Editing a minibinder against a Campylobacter cytochrome c family protein

The target is a cytochrome c family protein from Campylobacter hyointestinalis, or possibly one domain of it: MYFGSPAMVLKENSQSKIVKFEGYFDSTNPNVLYATKSFKLPLVESKNLTKNGEKASIELELPNTNLTSDQALAWEDSGDIFYDKCTKCHGTHAPKEFDMLSWEGLYVSMKDRAQPTDNQEMQILRYLYAHANDGILEEK

The starting binder is a 64-residue minibinder: SEEEAFFDVSPYEGGKRYVVVIDPDGNAYYYVLDENNKVLKQGSLPKDPSEEEIEKVLKEVLAQ

Folding the sequences together gives this model.
Amino acid sequence: MYFGSPAMVLKENSQSKIVKFEGYFDSTNPNVLYATKSFKLPLVESKNLTKNGEKASIELELPNTNLTSDQALAWEDSGDIFYDKCTKCHGTHAPKEFDMLSWEGLYVSMKDRAQPTDNQEMQILRYLYAHANDGILEEK
Amino acid sequence: SEEEAFFDVSPYEGGKRYVVVIDPDGNAYYYVLDENNKVLKQGSLPKDPSEEEIEKVLKEVLAQ
């Protein structure tokens, strides 16, 4: 499972929900569900993906403690890392200002100054890709 | 879309995080994560686990 991944709620139980993740799979990584055909935004890794052409989906039961309806909460930690590491010395660019490919290039120039750990880099890129103008989330 | 939810890995007691996933076949797994979402521990739960079974296993695992 990858943090912040959006899903459709199919059924609500008292302490859990059955949710559906939808997206695409890459034949070189056939157990990874991606949000878009860019394959920059993994959602779920599972051997049980339902595949139809290039699309894939999976239904999972997750406890309520692992789900939120608040998008900003789900992305708060990664967003905080981005704004702390990458924008404190210059003006802030909104994530919707660029597409994923442009953010990938801009990030390369930013990381020399920011010096993120590998984990911080993963969280920053995931935040940017998800909120990019060709991403899957509305800006909050 | 309506009735959208997001996968959330909020801190549990002591700053540790956990995830429980039940797949379509009823196989259940747990993952204990650090503050950077790195997996510290993982394992299996009984198939189609009850809420009580999940809680028991998590209490034992998170107490370590």

The binder's first strand pairs with the target's N-terminal strand, around target Gly4 to Val9, and also reaches target Asn66 to Ala74. Its second strand lies along target Leu60 to Pro63. All structures and binding effects here are inferred by computation, not observed. Each mutant is built on and compared with the template, meaning the best design so far.

With E3L, F6R and I22A, predicted binding is greatly reduced. Binder Phe6 rests against target Gly4, Pro6 and Ala74, where a charged arginine may fit badly. Binder Glu3 and Ile22 also lie at the interface, however, and with no reliable model of the complex the blame cannot be assigned.

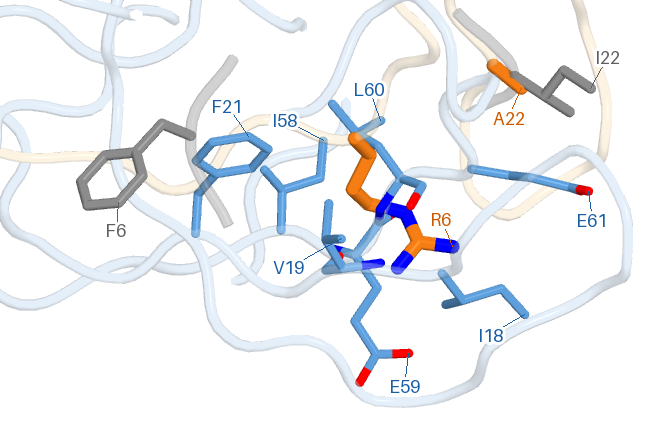
F6R and I22A overlaid on the template's pose near target Ile58 to Glu61, with old side chains gray, new ones orange and target residues blue. Throughout, dashed lines are the polar contacts of just the one model drawn; the text goes by what most predictions agree on, which may be fewer bonds.

The F6W, V21A and I22L mutant is a poorer predicted binder. Tryptophan may crowd the space binder Phe6 fills, and alanine would lose much of binder Val21's hydrophobic contact with target Leu60 and Leu62. The mutant's placement is too uncertain to check either idea.

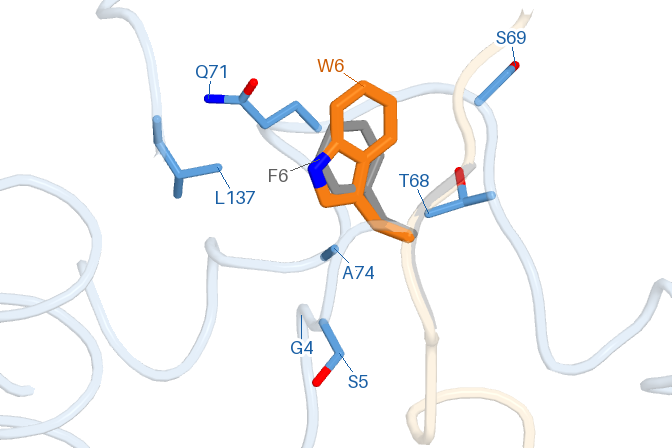
F6W with target Gly4, Thr68, Gln71 and Ala74.

V20D alone reduces predicted binding. Binder Val20 sits against target Pro63, and the mutant has no dependable docked structure. Aspartate probably suffers both from placing a charge against that nonpolar ring and from being a poor strand former.

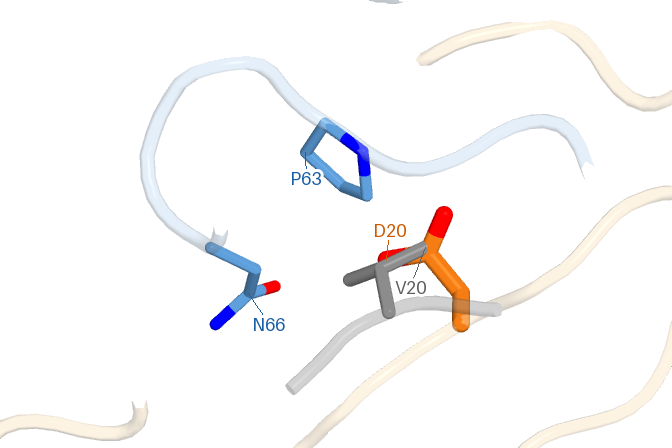
V20D with target Pro63 and Asn66.

E3M gives a much poorer predicted binder, with no well-defined complex. The template's contacts do not explain this: methionine could keep binder Glu3's backbone hydrogen bond to target Val9, and it removes a negative charge near target Glu12.

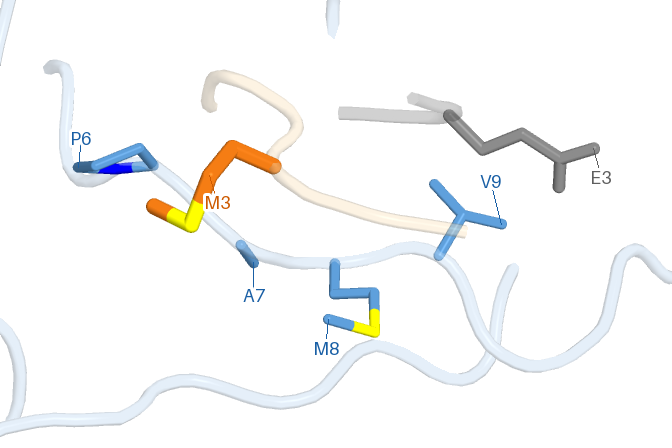
E3M overlaid on the template's pose, with target Pro6 to Val9.

When E3W, E4K and F6Y are combined, predicted binding falls sharply. The original residues touch target Val9, Pro6 and the patch around Gln71, respectively. Added bulk, a reversed charge or a new hydroxyl could each disturb this stretch, and no clear binding mode emerges to distinguish them.

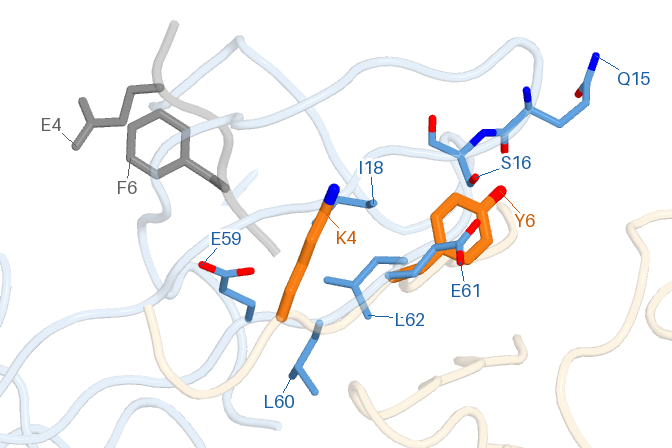
F6Y and E4K overlaid on the template's pose, with target Gln15, Ile18 and Glu59 to Leu62.

D23E improves predicted binding. Binder Asp23 hydrogen-bonds to target Asn48. Glutamate keeps that bond, adds one to target Ser46 and leans on target Leu60. The charge is the same, so the gain probably comes from the longer reach. This mutant becomes the template.

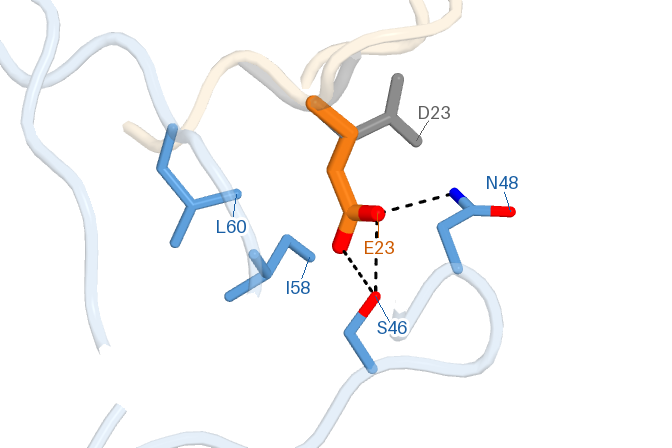
D23E with target Ser46, Asn48, Ile58 and Leu60.

F6V, F7Y and V20I together make a much poorer predicted binder that cannot be docked with confidence. Valine lacks binder Phe6's broad ring, while tyrosine adds a hydroxyl where binder Phe7 meets target Met1, Tyr2 and Phe3. Isoleucine is a modest enlargement beside target Pro63. Their separate effects are unknown.

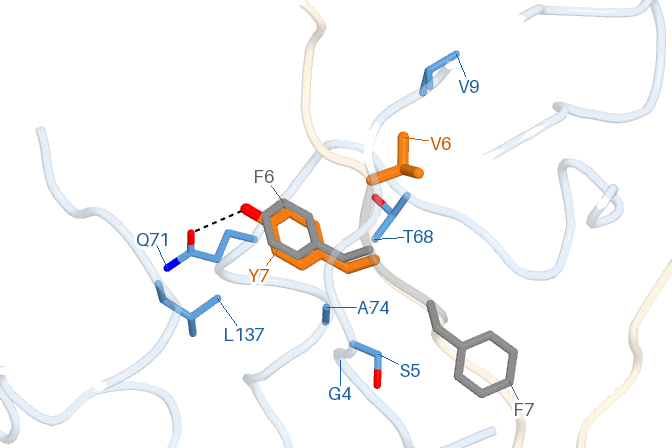
F7Y and F6V with target Gly4, Val9, Thr68 and Ala74.

For A5N, I22E and E23I, predicted binding is far weaker, and the binding mode is unresolved. Isoleucine cannot make binder Glu23's side-chain bonds to target Ser46 and Asn48. The new Glu22 may be repelled by target Glu61, and Asn5 brings a polar group toward target Leu67.

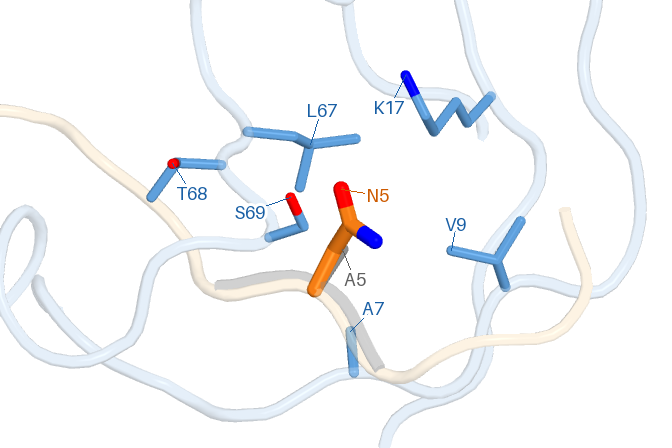
A5N with target Ala7, Val9 and Leu67.

The mutant carrying F6V, D8L and V20I is a better predicted binder. Its first strand slips by one residue along the target. Binder Glu4 takes over Glu3's backbone bond to target Val9. Binder Val6 pairs with target Ala7 and touches target Val9 and Leu67, while binder Phe7 inherits Phe6's place by target Pro6, Gln71 and Ala74.

Binder Leu8 leaves the aspartate's site at target Asn66, pairing instead with target Gly4 and Ser5 and resting on Phe3. Binder Ile20 keeps valine's contacts. The new alignment plausibly works because a phenylalanine still fills the broad patch, with hydrophobic neighbors on both sides. F6V and V20I fared badly alongside F7Y, so context matters, and no edit earns sole credit. All three enter the template.

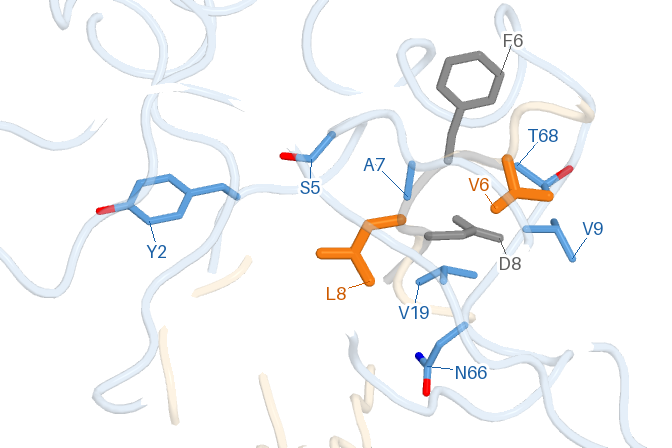
F6V and D8L with target Tyr2, Ser5, Ala7, Val9 and Thr68.

E4F, R17I and N36G greatly reduce predicted binding. Binder Phe4 only grazes target Ala7 and Met8, losing the backbone bond to target Val9. Isoleucine gives up binder Arg17's salt bridge with target Asp77, and Gly36 no longer bonds to target Asn119. Binder Phe7 also loses some packing. These losses may well add up.

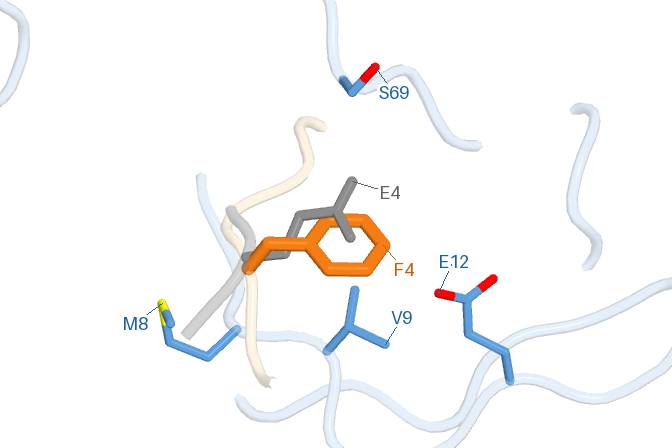
E4F with target Met8, Val9, Glu12 and Ser69.

With S10L, R17Y and E51D, the design is a far poorer predicted binder and finds no convincing placement. The salt bridge to target Asp77 is again impossible, and aspartate may be too short for binder Glu51's hydrogen bond to target Ser14. Leucine's effect beside target Phe3 cannot be separated from these.

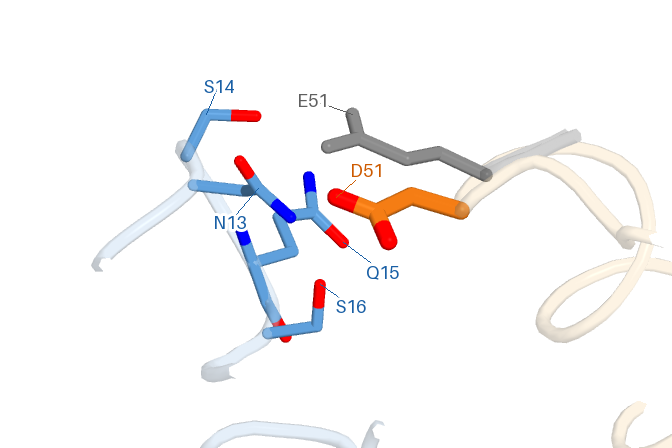
E51D overlaid on the template's pose, with target Asn13 to Ser16.

Predicted binding after L8T, V21Y and E23W is much reduced. Threonine offers target Phe3 less hydrophobic surface, tyrosine may overfill binder Val21's place by target Leu60 and Leu62, and tryptophan lacks the carboxylate that bonds to target Ser46 and Asn48. Without a trustworthy complex, these remain possibilities.

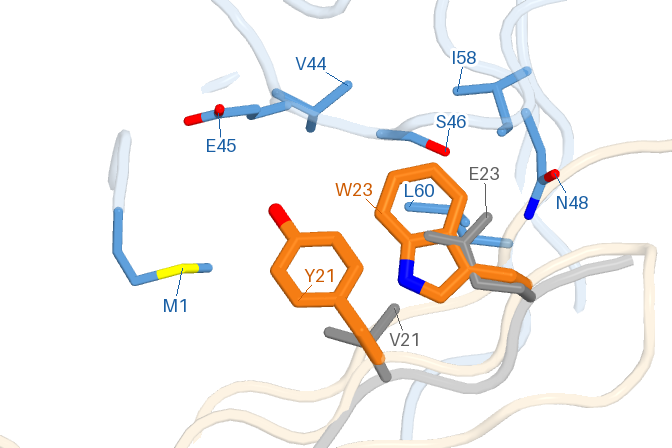
E23W and V21Y overlaid on the template's pose, with target Met1, Ser46, Asn48 and Leu60.

E3M, F7I and P24V yield a much poorer predicted binder, with its position on the target uncertain. Binder Glu3 now hardly meets the target, and binder Pro24 touches target Ile58. Losing binder Phe7 is the likeliest cause, since a branched side chain would struggle to cover the ring's wide footprint, though the edit is not isolated.

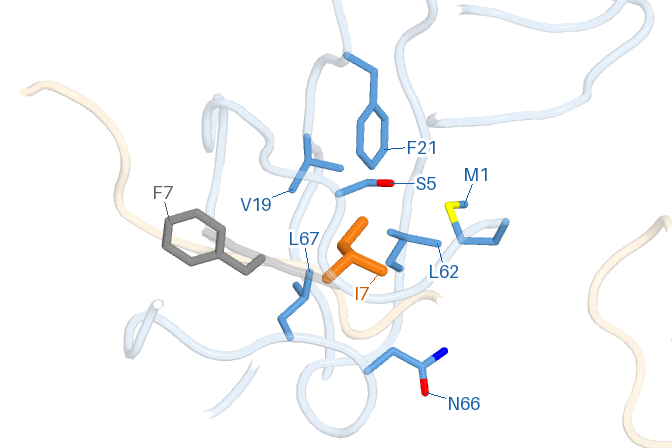
F7I with target Met1, Val19, Phe21, Leu62 and Leu67.

A5F by itself lowers predicted binding greatly. In the template, binder Ala5 only brushes target Ala7, Met8 and Ser69. Sparse contact need not mean spare room: a ring might obstruct the strand pairing or favor another alignment, although no reliable structure shows this.

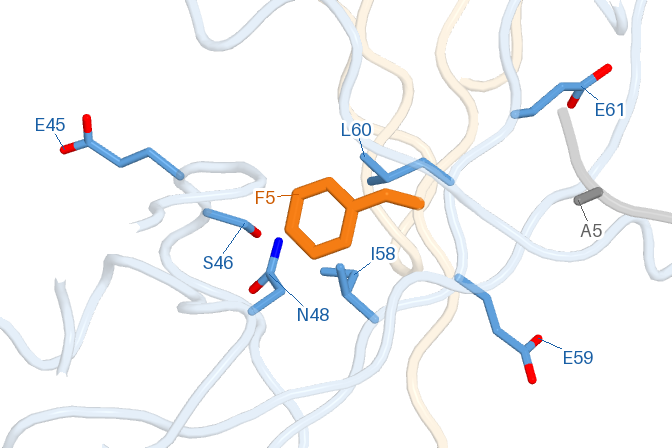
A5F overlaid on the template's pose, with target Ser46, Asn48 and Ile58 to Glu61.

The combination of Y18L, L33V and E51H is a far poorer predicted binder and has no settled docking arrangement. Leucine cannot reproduce binder Tyr18's hydrogen bond to target Thr65, valine may fall short of target Phe3, and histidine may not preserve the bond to target Ser14.

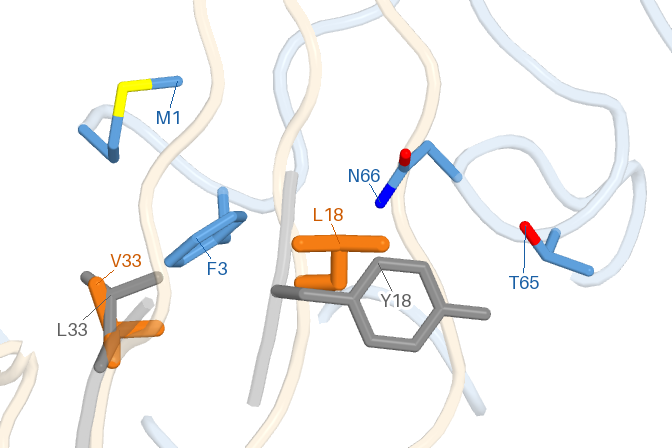
Y18L and L33V overlaid on the template's pose, with target Met1, Phe3, Thr65 and Asn66.

On making E3L, P24L and E55H, predicted binding drops steeply and the modelled complex becomes unreliable. Binder Glu3 and Glu55 scarcely reach the target, so the contacts explain little. Binder Pro24 may matter for shaping its loop as well as for touching target Ile58.

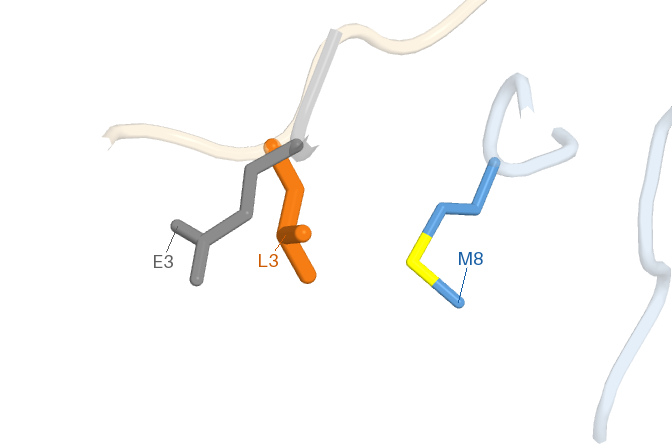
E3L with target Met8.

With S10L, E23Y and L33Y, predicted binding is improved. Binder Tyr23 keeps a hydrogen bond to target Ser46 and packs against target Asn48 and Leu60. Binder Leu10 contacts target Phe3, as serine did, but with a hydrophobic side chain. Binder Tyr33 trades contact with Phe3 for a hydrogen bond to the backbone of target Met1.

Binder Leu8 also gains target Met1 and Tyr2, while binder Tyr18's bond to target Thr65 and Pro24's contact with target Ile58 disappear. Closer wrapping of the target's N terminus may outweigh those losses, but the credit belongs to the set. All three edits join the template.

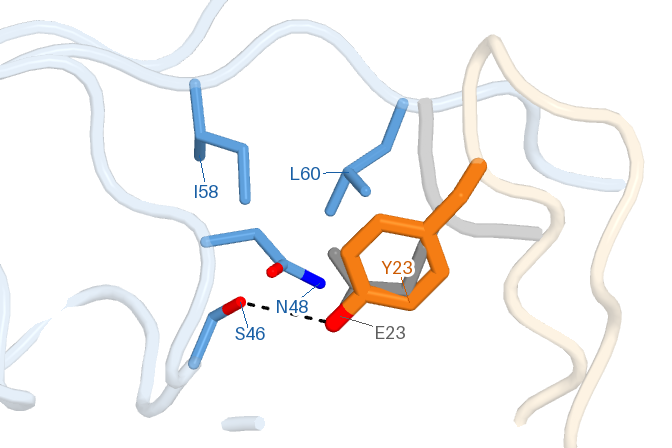
E23Y with target Ser46, Asn48, Ile58 and Leu60.

V21E, E35F and E51R leave predicted binding much reduced. Binder Glu21 still touches target Met1 but loses valine's contacts with target Leu60 and Leu62, and binder Asn37 loses its bond to target Asn119. Binder Phe35 stays peripheral, and Arg51 remains against target Gln15. A charge in the hydrophobic patch is the most plausible cause.

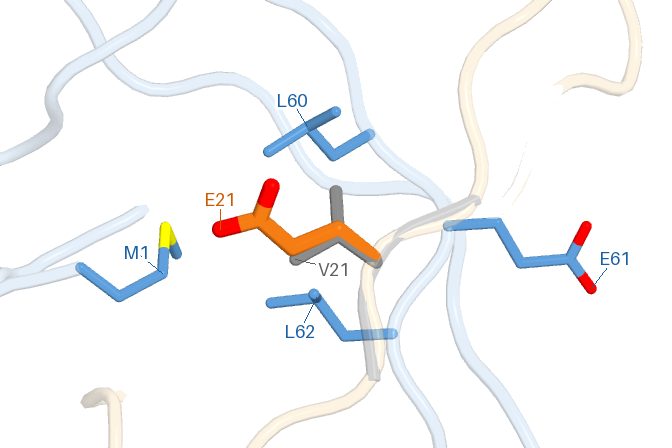
V21E with target Met1, Leu60, Glu61 and Leu62.

The best design is therefore the S10L, E23Y and L33Y mutant, which also carries F6V, D8L and V20I. It is a far better predicted binder than the starting design, and its interface is modelled with confidence: SEEEAVFLVLPYEGGKRYVIVIYPDGNAYYYVYDENNKVLKQGSLPKDPSEEEIEKVLKEVLAQ

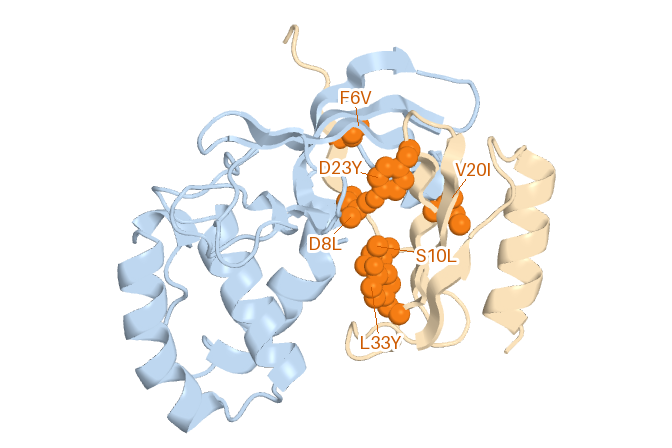
The whole final complex, with the target pale blue, the binder pale orange and side chains that differ from the start as orange spheres.

The predictions favor a binder that pairs backbone to backbone with the target's N-terminal strand and with target Glu61, and also bonds to target Asn66. On the first strand, they favor phenylalanine at binder position 7, covering target Pro6, Gln71 and Ala74, flanked by valine at 6 and leucine at 8. Binder Leu10 adds hydrophobic cover for target Phe3. On the second strand, compact hydrophobic residues suit position 20, against target Pro63, and position 21, against target Leu60 and Leu62.

Around this core, the models favor a side chain at binder position 23 that reaches both target Ser46 and Leu60, as glutamate and tyrosine can. They also support keeping binder Arg17 opposite target Asp77 and Tyr33 by target Met1, although neither is tested alone. They argue against acidic residues at binder positions 20 and 21, a large ring at 5, and hydrophobic replacements for Glu3, whose role the contacts leave unexplained.